Interviewer: The starting design is a nanobody against the Streptomyces mobile element transfer protein.

The target sequence is MSTNTPWPEGVIARYPTRGGATVDVTPRPKYRVPDAHTGECRGCGKLAYSERSLDTWALRHADTCRTTPRPDRA

The nanobody starts as QVQLQESGGGLVQAGGSLRLSCAASGSISSINFIDWDRQAPGKQRELVATIGSAGNTHYADSVKGRFTISRDNAKNTVYLQMNSLKPEDTAVYYCNADVLRRGGRYYDYWGQGTQVTVSS

Predicted structure:
């Protein structure tokens, strides 16, 4: 379930974590693999990849991660 | 603009090693993800490895334990160390980066690819 709040372009879903960060899901479409996505927690940095959906992984991680947000890099 | 340049491909015997490099240049604020993908003739492109903004990694099952992805953020360069190479690793290897540009938008960039050929 996606949110209605604004988010960075290229991110199709953000899942708030208990630590105040987000798990961000980004499409990474590849030749003949149009549904590839990468997920990354902006708190702890945990990374996942799926050629289907990351919704279940992202929700589960968001529900347990207490790491505070990492600062963005320039 | 952002440009990606792969290097390090070549011909190697089975069991050998190669190290690929992907150097990124241009108007880069930060790099979100960097992937190595590969495509053999007649096959679809597949993910080999990805490295995230915090340095965590993901590998395809077919390369776990043999390949290592790493990044040097000071050089905007990503490496793929390929050990214990097999003939089925023969493919063109592409780097692909999801890059935050000025203006706050992520863009995907692809290199031109580097050929890896593993002979038996």
């Amino acid at each position: 379930m996606s949110t209605n709040t604004p988010w960075p372009e290229g991110v199709i879903a953000r899942y708030p974590t208990r630590g105040g960060a987000t798990v961000d899901v980004t499409p990474r479409p590849k030749y003949r693999v149009p549904d590839a996505h990468t997920g990354e927690c902006r708190g702890c940095g945990k990374l996942a990849y799926s050629e289907r959906s990351l919704d279940t992984w992202a929700l589960r991680h968001a529900d347990t991660c207490r790491t505070t947000p990492r600062p963005d890099r320039a | 603009q952002v440009q990606l340049q792969e290097s390090g491909g070549g011909l190697v015997q089975a069991g050998g090693s190669l190290r690929l490099s992907c150097a990124a240049s241009g108007s880069i604020s930060s790099i979100n993800f960097i992937d190595w993908d590969r495509q053999a003739p007649g096959k679809q492109r597949e993910l080999v490895a990805t490295i995230g903004s915090a340095g965590n990694t993901h590998y395809a099952d077919s390369v776990k334990g043999r390949f290592t992805i790493s990044r040097d953020n000071a050089k905007n360069t990503v490496y793929l160390q390929m050990n214990s190479l097999k003939p089925e690793d023969t493919a063109v290897y592409y780097c692909n980066a999801d890059v935050l540009r000025r203006g706050g938008r992520y863009y995907d960039y692809w290199g031109q690819g580097t050929q890896v050929t593993v002979s038996s």

How does it sit?

Designer: Binder Phe33 lies against target Thr26, Arg28, Thr38, Glu40 and Leu47. Binder Asp35, Asp37 and Asp108 form salt bridges in the patch formed by target Arg28 and Lys30, while CDR2 reaches target Glu40 and Gly45. All structures and binding outcomes here are computed, not measured. Numbering is sequential along each chain, with no antibody scheme, and every edit is to the binder.

Interviewer: The first step is Ser53 to Asp, in CDR2. The serine hydrogen-bonds to target Glu40 and Arg70. Is the variant worth synthesizing for tighter binding?

Designer: No, it is predicted to bind worse. Its placement is uncertain, but a carboxylate beside Glu40 probably brings repulsion.

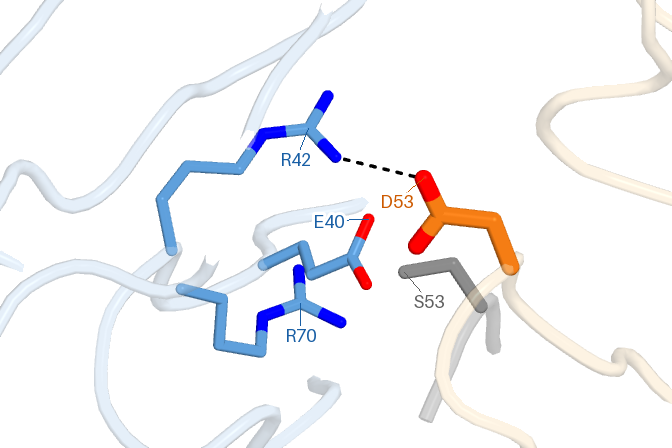
Ser53 to Asp near target Glu40, Arg42 and Arg70, with the old side chain gray, the new one orange and target residues blue. The close-ups each come from a single predicted structure, whose polar contacts are dashed; the text goes by what most predictions agree on, which may be fewer bonds.

Interviewer: Gly52, next door, only grazes target Glu40 and Leu47. What's the verdict on Gly52 to Leu?

Designer: Unfavorable: weaker predicted binding, with no reliable pose. There may be little room for a side chain.

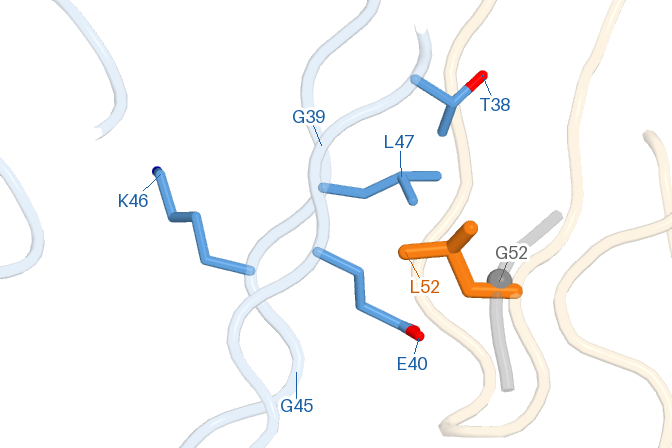
Gly52 to Leu, laid onto the earlier pose, near target Thr38, Glu40 and Leu47.

Interviewer: Does Gly52 to Lys, at that same light contact, enhance binding?

Designer: No, it reduces predicted binding and leaves the pose unresolved. Lysine could complement target Glu40, so bulk seems the likelier problem.

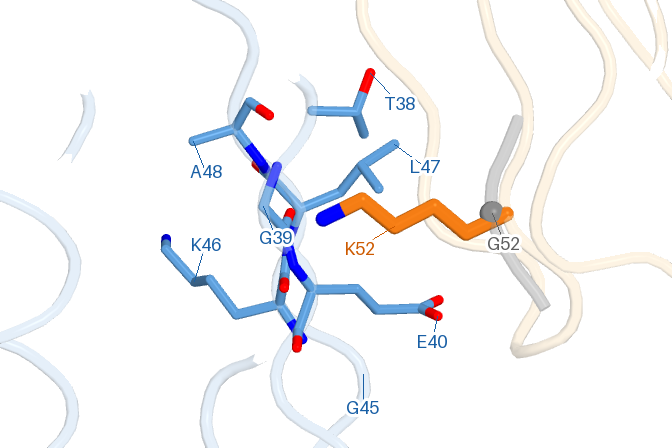
Gly52 to Lys, laid onto the earlier pose, near target Glu40, Lys46 and Leu47.

Interviewer: Ser30, in CDR1, brushes target Arg73 and Ala74. Does Ser30 to Glu lose affinity?

Designer: No, predicted affinity is about preserved, though the pose is doubtful. The target's tail may be too mobile to reward a charge pair. The starting design remains the running best.

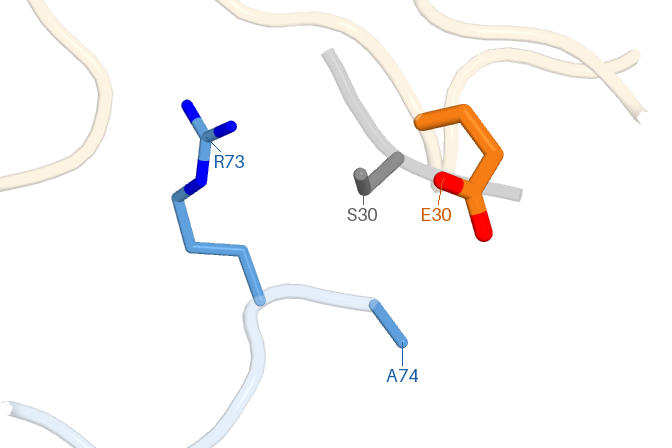
Ser30 to Glu near target Arg73 and Ala74.

Interviewer: Asn56, in CDR2, rests on target Gly45 and hydrogen-bonds to its backbone. How does Asn56 to Asp change affinity?

Designer: It probably leaves predicted affinity unchanged, so it isn't kept. The placement is unreliable, but a similar size and polarity may suffice.

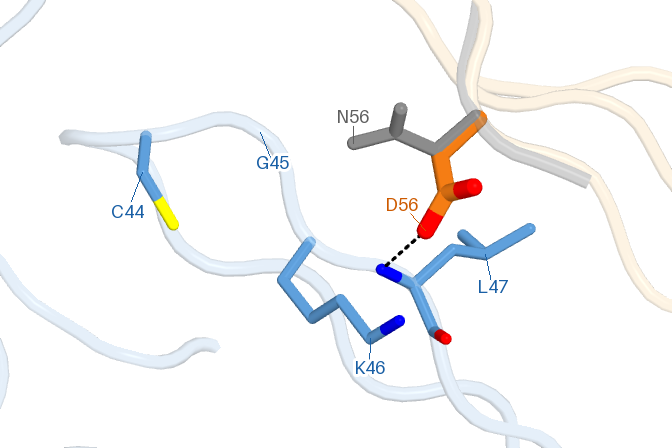
Asn56 to Asp near target Gly45, Lys46 and Leu47.

Interviewer: Is Gly52 to Met worth making, at the glycine skimming target Glu40 and Leu47?

Designer: No, expect worse binding, again without a dependable pose. Branched, charged and flexible replacements all fare poorly, which suggests the backbone needs to approach closely.

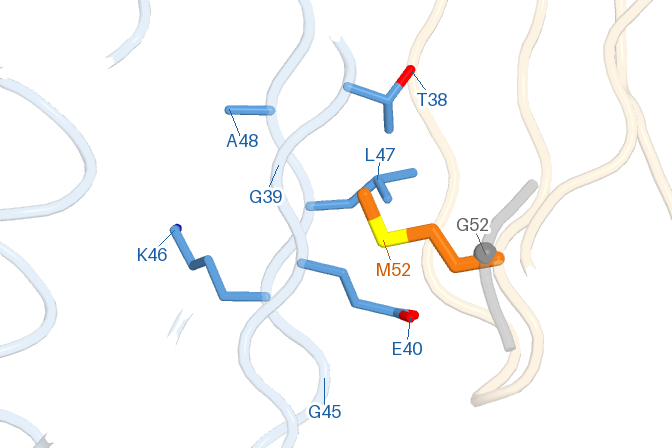
Gly52 to Met, laid onto the earlier pose, near target Thr38, Glu40 and Leu47.

Interviewer: And the verdict on Asn56 to Val, replacing the amide at target Gly45?

Designer: Unfavorable: modelled binding weakens and the pose is unclear. Valine's side chain cannot hydrogen-bond, a plausible cause.

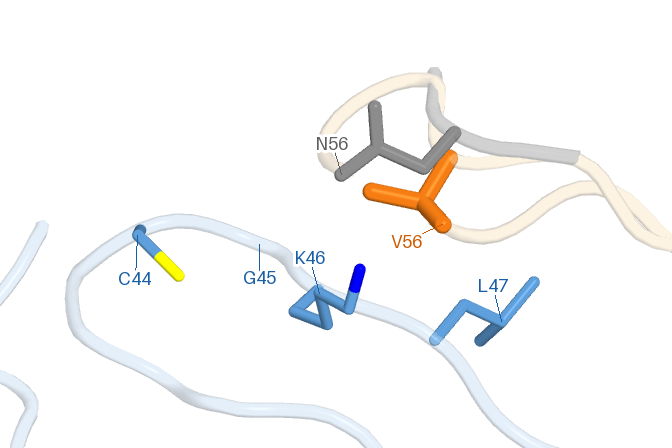
Asn56 to Val, laid onto the earlier pose, near target Gly45, Lys46 and Leu47.

Interviewer: Ile51, in CDR2, hardly meets target Leu47. Does Ile51 to Val enhance binding?

Designer: No, predicted binding is essentially unaltered, although the pose is uncertain. Trimming such a marginal contact probably matters little. The isoleucine stays.

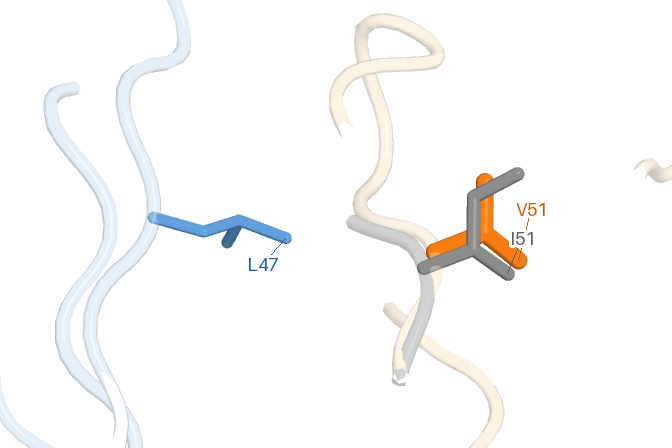
Ile51 to Val near target Leu47.

Interviewer: Asp98, in CDR3, makes faint contact with target Thr26 and Arg28. Does Asp98 to Ala lose affinity?

Designer: No, it makes a large predicted gain and becomes the running best. Ala98 settles against Arg28 and the pose shifts. Binder Asn56 gains a hydrogen bond to target Glu40 and, along with His58, meets target Leu47. Binder Asn32 loses its bond to target Arg42, and Ser53 its backbone bond to Glu40. The aspartate had no salt bridge, so it may have cost desolvation for little return.

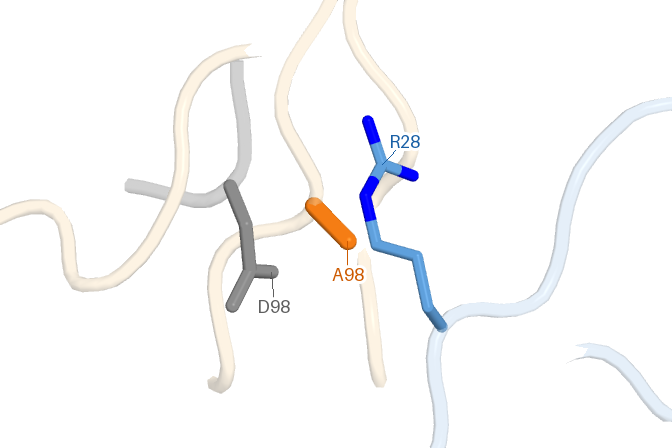
Asp98 to Ala near target Arg28, with the old binder laid onto the new pose.

Interviewer: Tyr106, in CDR3, lies against target Thr26, Pro27 and Pro29 and hydrogen-bonds to the Gly10 backbone. How does Tyr106 to Leu change affinity?

Designer: It lowers predicted affinity sharply, with no trustworthy pose. Leucine lacks both the ring and the hydroxyl, and either could matter.

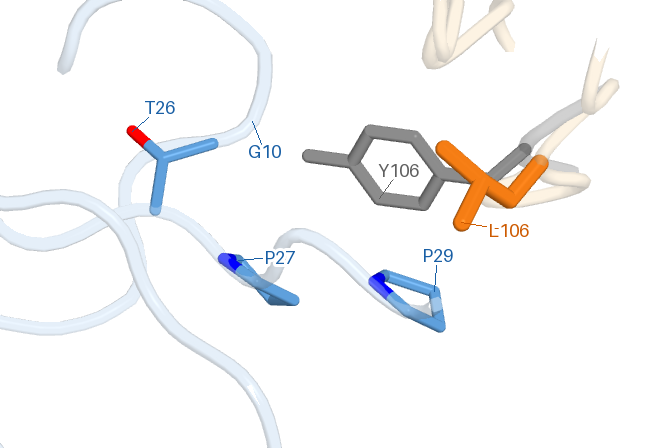
Tyr106 to Leu near target Gly10, Thr26, Pro27 and Pro29.

Interviewer: Asn56 now bonds to target Glu40 and Gly45 and leans on Leu47. Is Asn56 to Leu worth synthesizing?

Designer: No, it is predicted to bind far worse, and its placement is unsettled. Together with valine and aspartate, this suggests the position needs a compact polar group.

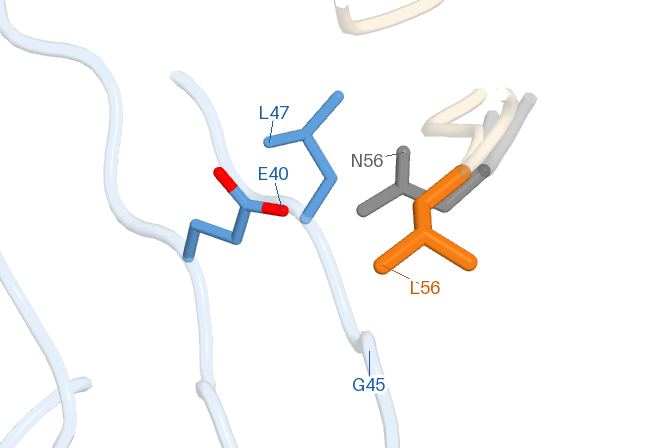
Asn56 to Leu near target Glu40, Gly45 and Leu47.

Interviewer: Thr57, in CDR2, just skirts target Leu47. What's the verdict on Thr57 to Arg?

Designer: Unfavorable: weaker computed binding. Arginine is equally peripheral. Binder His58 leaves target Ala48, while Asp108 gains a bond to the target Tyr31 backbone. These contacts don't clearly explain the drop.

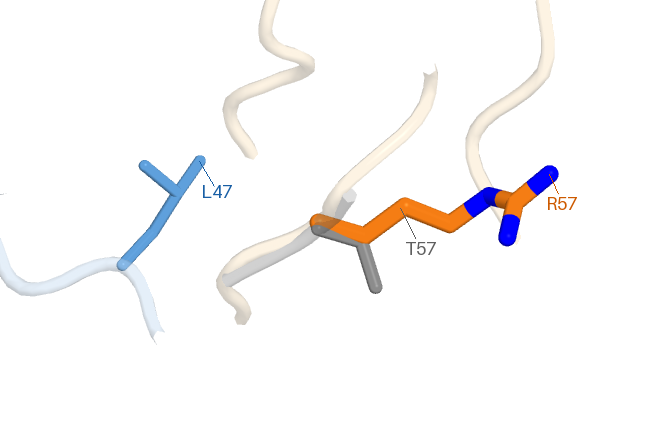
Thr57 to Arg near target Leu47.

Interviewer: Phe33, in CDR1, currently covers target Thr38, Glu40 and Leu47. Does Phe33 to Tyr enhance binding?

Designer: Yes, predicted binding improves, making this the running best. Tyr33 still lies against Thr38 and Leu47, reaches Thr26 and hydrogen-bonds to Glu40. Binder Asp108 also bonds to the target Tyr31 backbone. A ring with a polar tip likely suits this mixed surface.

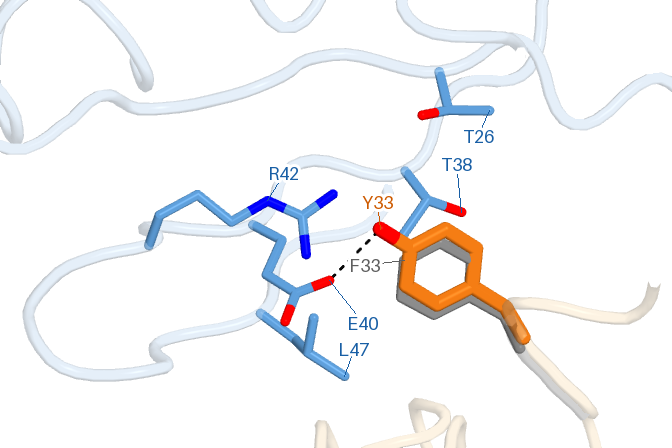
Phe33 to Tyr near target Thr26, Thr38, Glu40 and Leu47.

Interviewer: Asn96, in CDR3, hydrogen-bonds to target Arg28, partly through backbone. Does Asn96 to Glu lose affinity?

Designer: Yes, predicted affinity falls. Glutamate keeps only the backbone bond to Arg28, while adding a salt bridge to target Lys30 and a bond to the Tyr31 backbone. Binder Tyr106 leaves target Pro27, and Trp110 leaves Lys30. The charge may disturb neighboring packing.

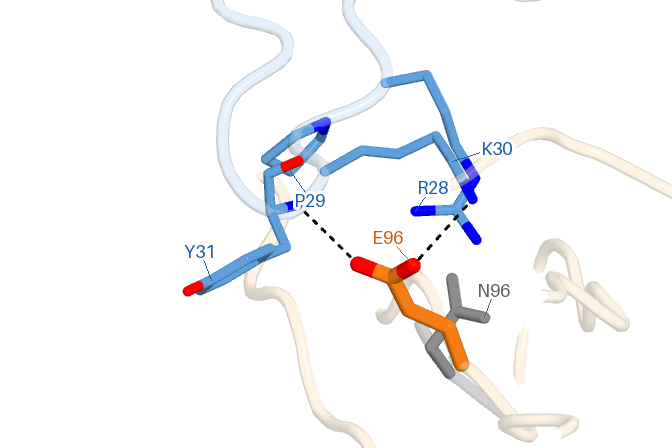
Asn96 to Glu near target Arg28, Lys30 and Tyr31.

Interviewer: Asp108, in CDR3, forms a salt bridge with target Arg28 and bonds to the Tyr31 backbone. How does Asp108 to Glu change affinity?

Designer: It raises predicted affinity and becomes the running best. Glu108 gives up the salt bridge, keeps the Tyr31 bond and lies along target Pro29 and Lys30. Binder Ala98 also reaches Pro29. The extra methylene probably lets this stretch fit more snugly.

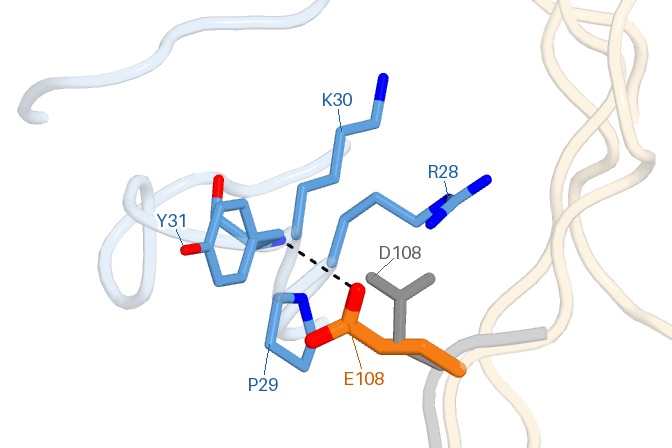
Asp108 to Glu near target Arg28, Pro29, Lys30 and Tyr31.

Interviewer: Ala97, in CDR3, only brushes target Arg28. Is Ala97 to Gln worth making?

Designer: No, it is expected to bind worse. Glutamine adds no real contact, while binder Tyr33 loses target Leu47 and Ala98 loses Pro29. Its bulk may nudge the loops out of place.

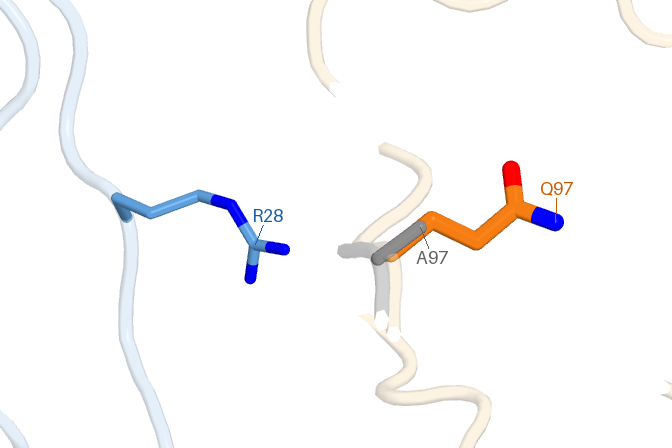
Ala97 to Gln near target Arg28.

Interviewer: Tyr33 spans target Thr26, Thr38, Glu40 and Leu47, hydrogen-bonding to Glu40. Your verdict on Tyr33 to Val?

Designer: Strongly unfavorable: much weaker predicted binding and no credible pose. Valine is probably too short to cover what either aromatic ring does.

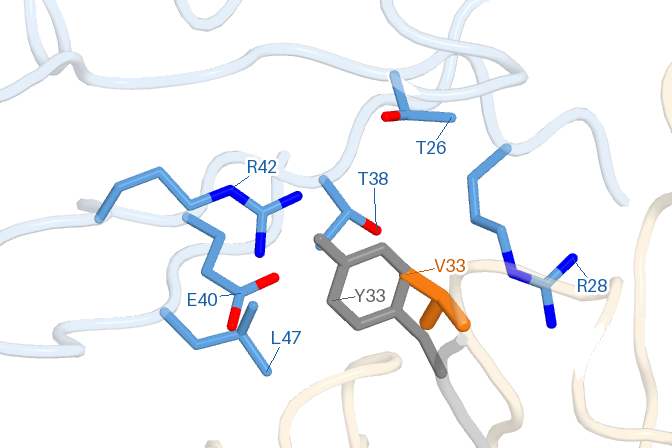
Tyr33 to Val near target Thr26, Thr38, Glu40 and Leu47.

Interviewer: Does Asn96 to Asp enhance binding, where the amide bonds to target Arg28?

Designer: No, modelled binding is reduced, despite salt bridges to target Arg28 and Lys30. Binder Tyr106 moves from target Pro27 toward Gly10 and Thr26, Tyr33 loses Leu47, and Ala98 loses Pro29. With both acids, the new charge pairs apparently fail to repay the altered packing.

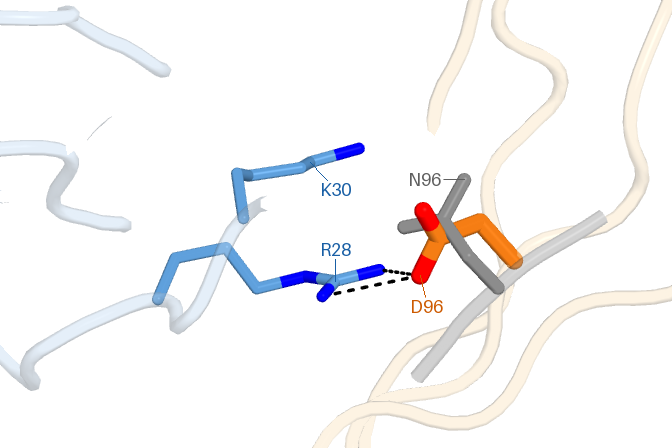
Asn96 to Asp near target Arg28 and Lys30.

Interviewer: Tyr106 now rests on target Pro27 and Pro29. Does Tyr106 to Phe lose affinity?

Designer: Yes, the predicted loss is large. The ring shifts to target Thr26 and Arg28. Binder Asn96 loses its backbone bond to Arg28, and Ala98 loses Arg28 and Pro29. Leucine also lacks the hydroxyl, which may help position the loop, though Tyr106 shows no hydrogen bond to the target in the running best.

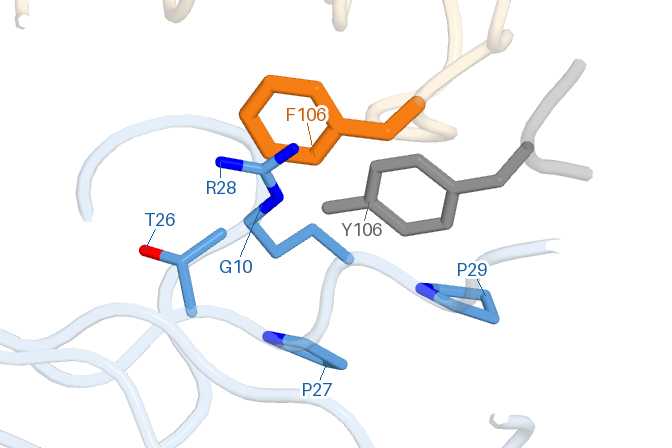
Tyr106 to Phe near target Thr26, Pro27, Arg28 and Pro29.

Interviewer: Which design comes out best overall?

Designer: The one carrying Asp98 to Ala, Phe33 to Tyr and Asp108 to Glu. It has a confidently modelled interface and is predicted to bind far better than the start.

Its sequence is QVQLQESGGGLVQAGGSLRLSCAASGSISSINYIDWDRQAPGKQRELVATIGSAGNTHYADSVKGRFTISRDNAKNTVYLQMNSLKPEDTAVYYCNAAVLRRGGRYYEYWGQGTQVTVSS

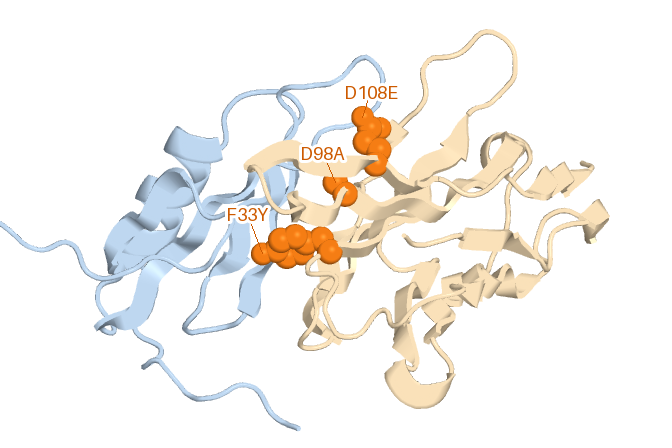
The final complex, with the target pale blue, the binder pale orange and side chains that differ from the start as orange spheres.

Interviewer: What does this target want from a binder?

Designer: The predictions favor an aromatic at binder position 33, preferably tyrosine, covering target Thr26, Thr38 and Leu47 and bonding to Glu40. Beside it, they favor a compact polar residue at 56, with asparagine linking target Glu40 and Gly45.

Along target Pro27 to Tyr31, they favor a close fit from CDR3: neutral Asn96, small Ala97 and Ala98, tyrosine at 106 and glutamate at 108. Binder Asp35 and Asp37 supply salt bridges to the basic patch at target Arg28 and Lys30, though neither is varied here.

They disfavor bulk at 52 and 97, aspartate at 53 and 98, aliphatic replacements at 33, 56 and 106, phenylalanine at 106, arginine at 57 and acids at 96. Even at that basic patch, an added salt bridge can come with weaker predicted binding when the surrounding packing changes.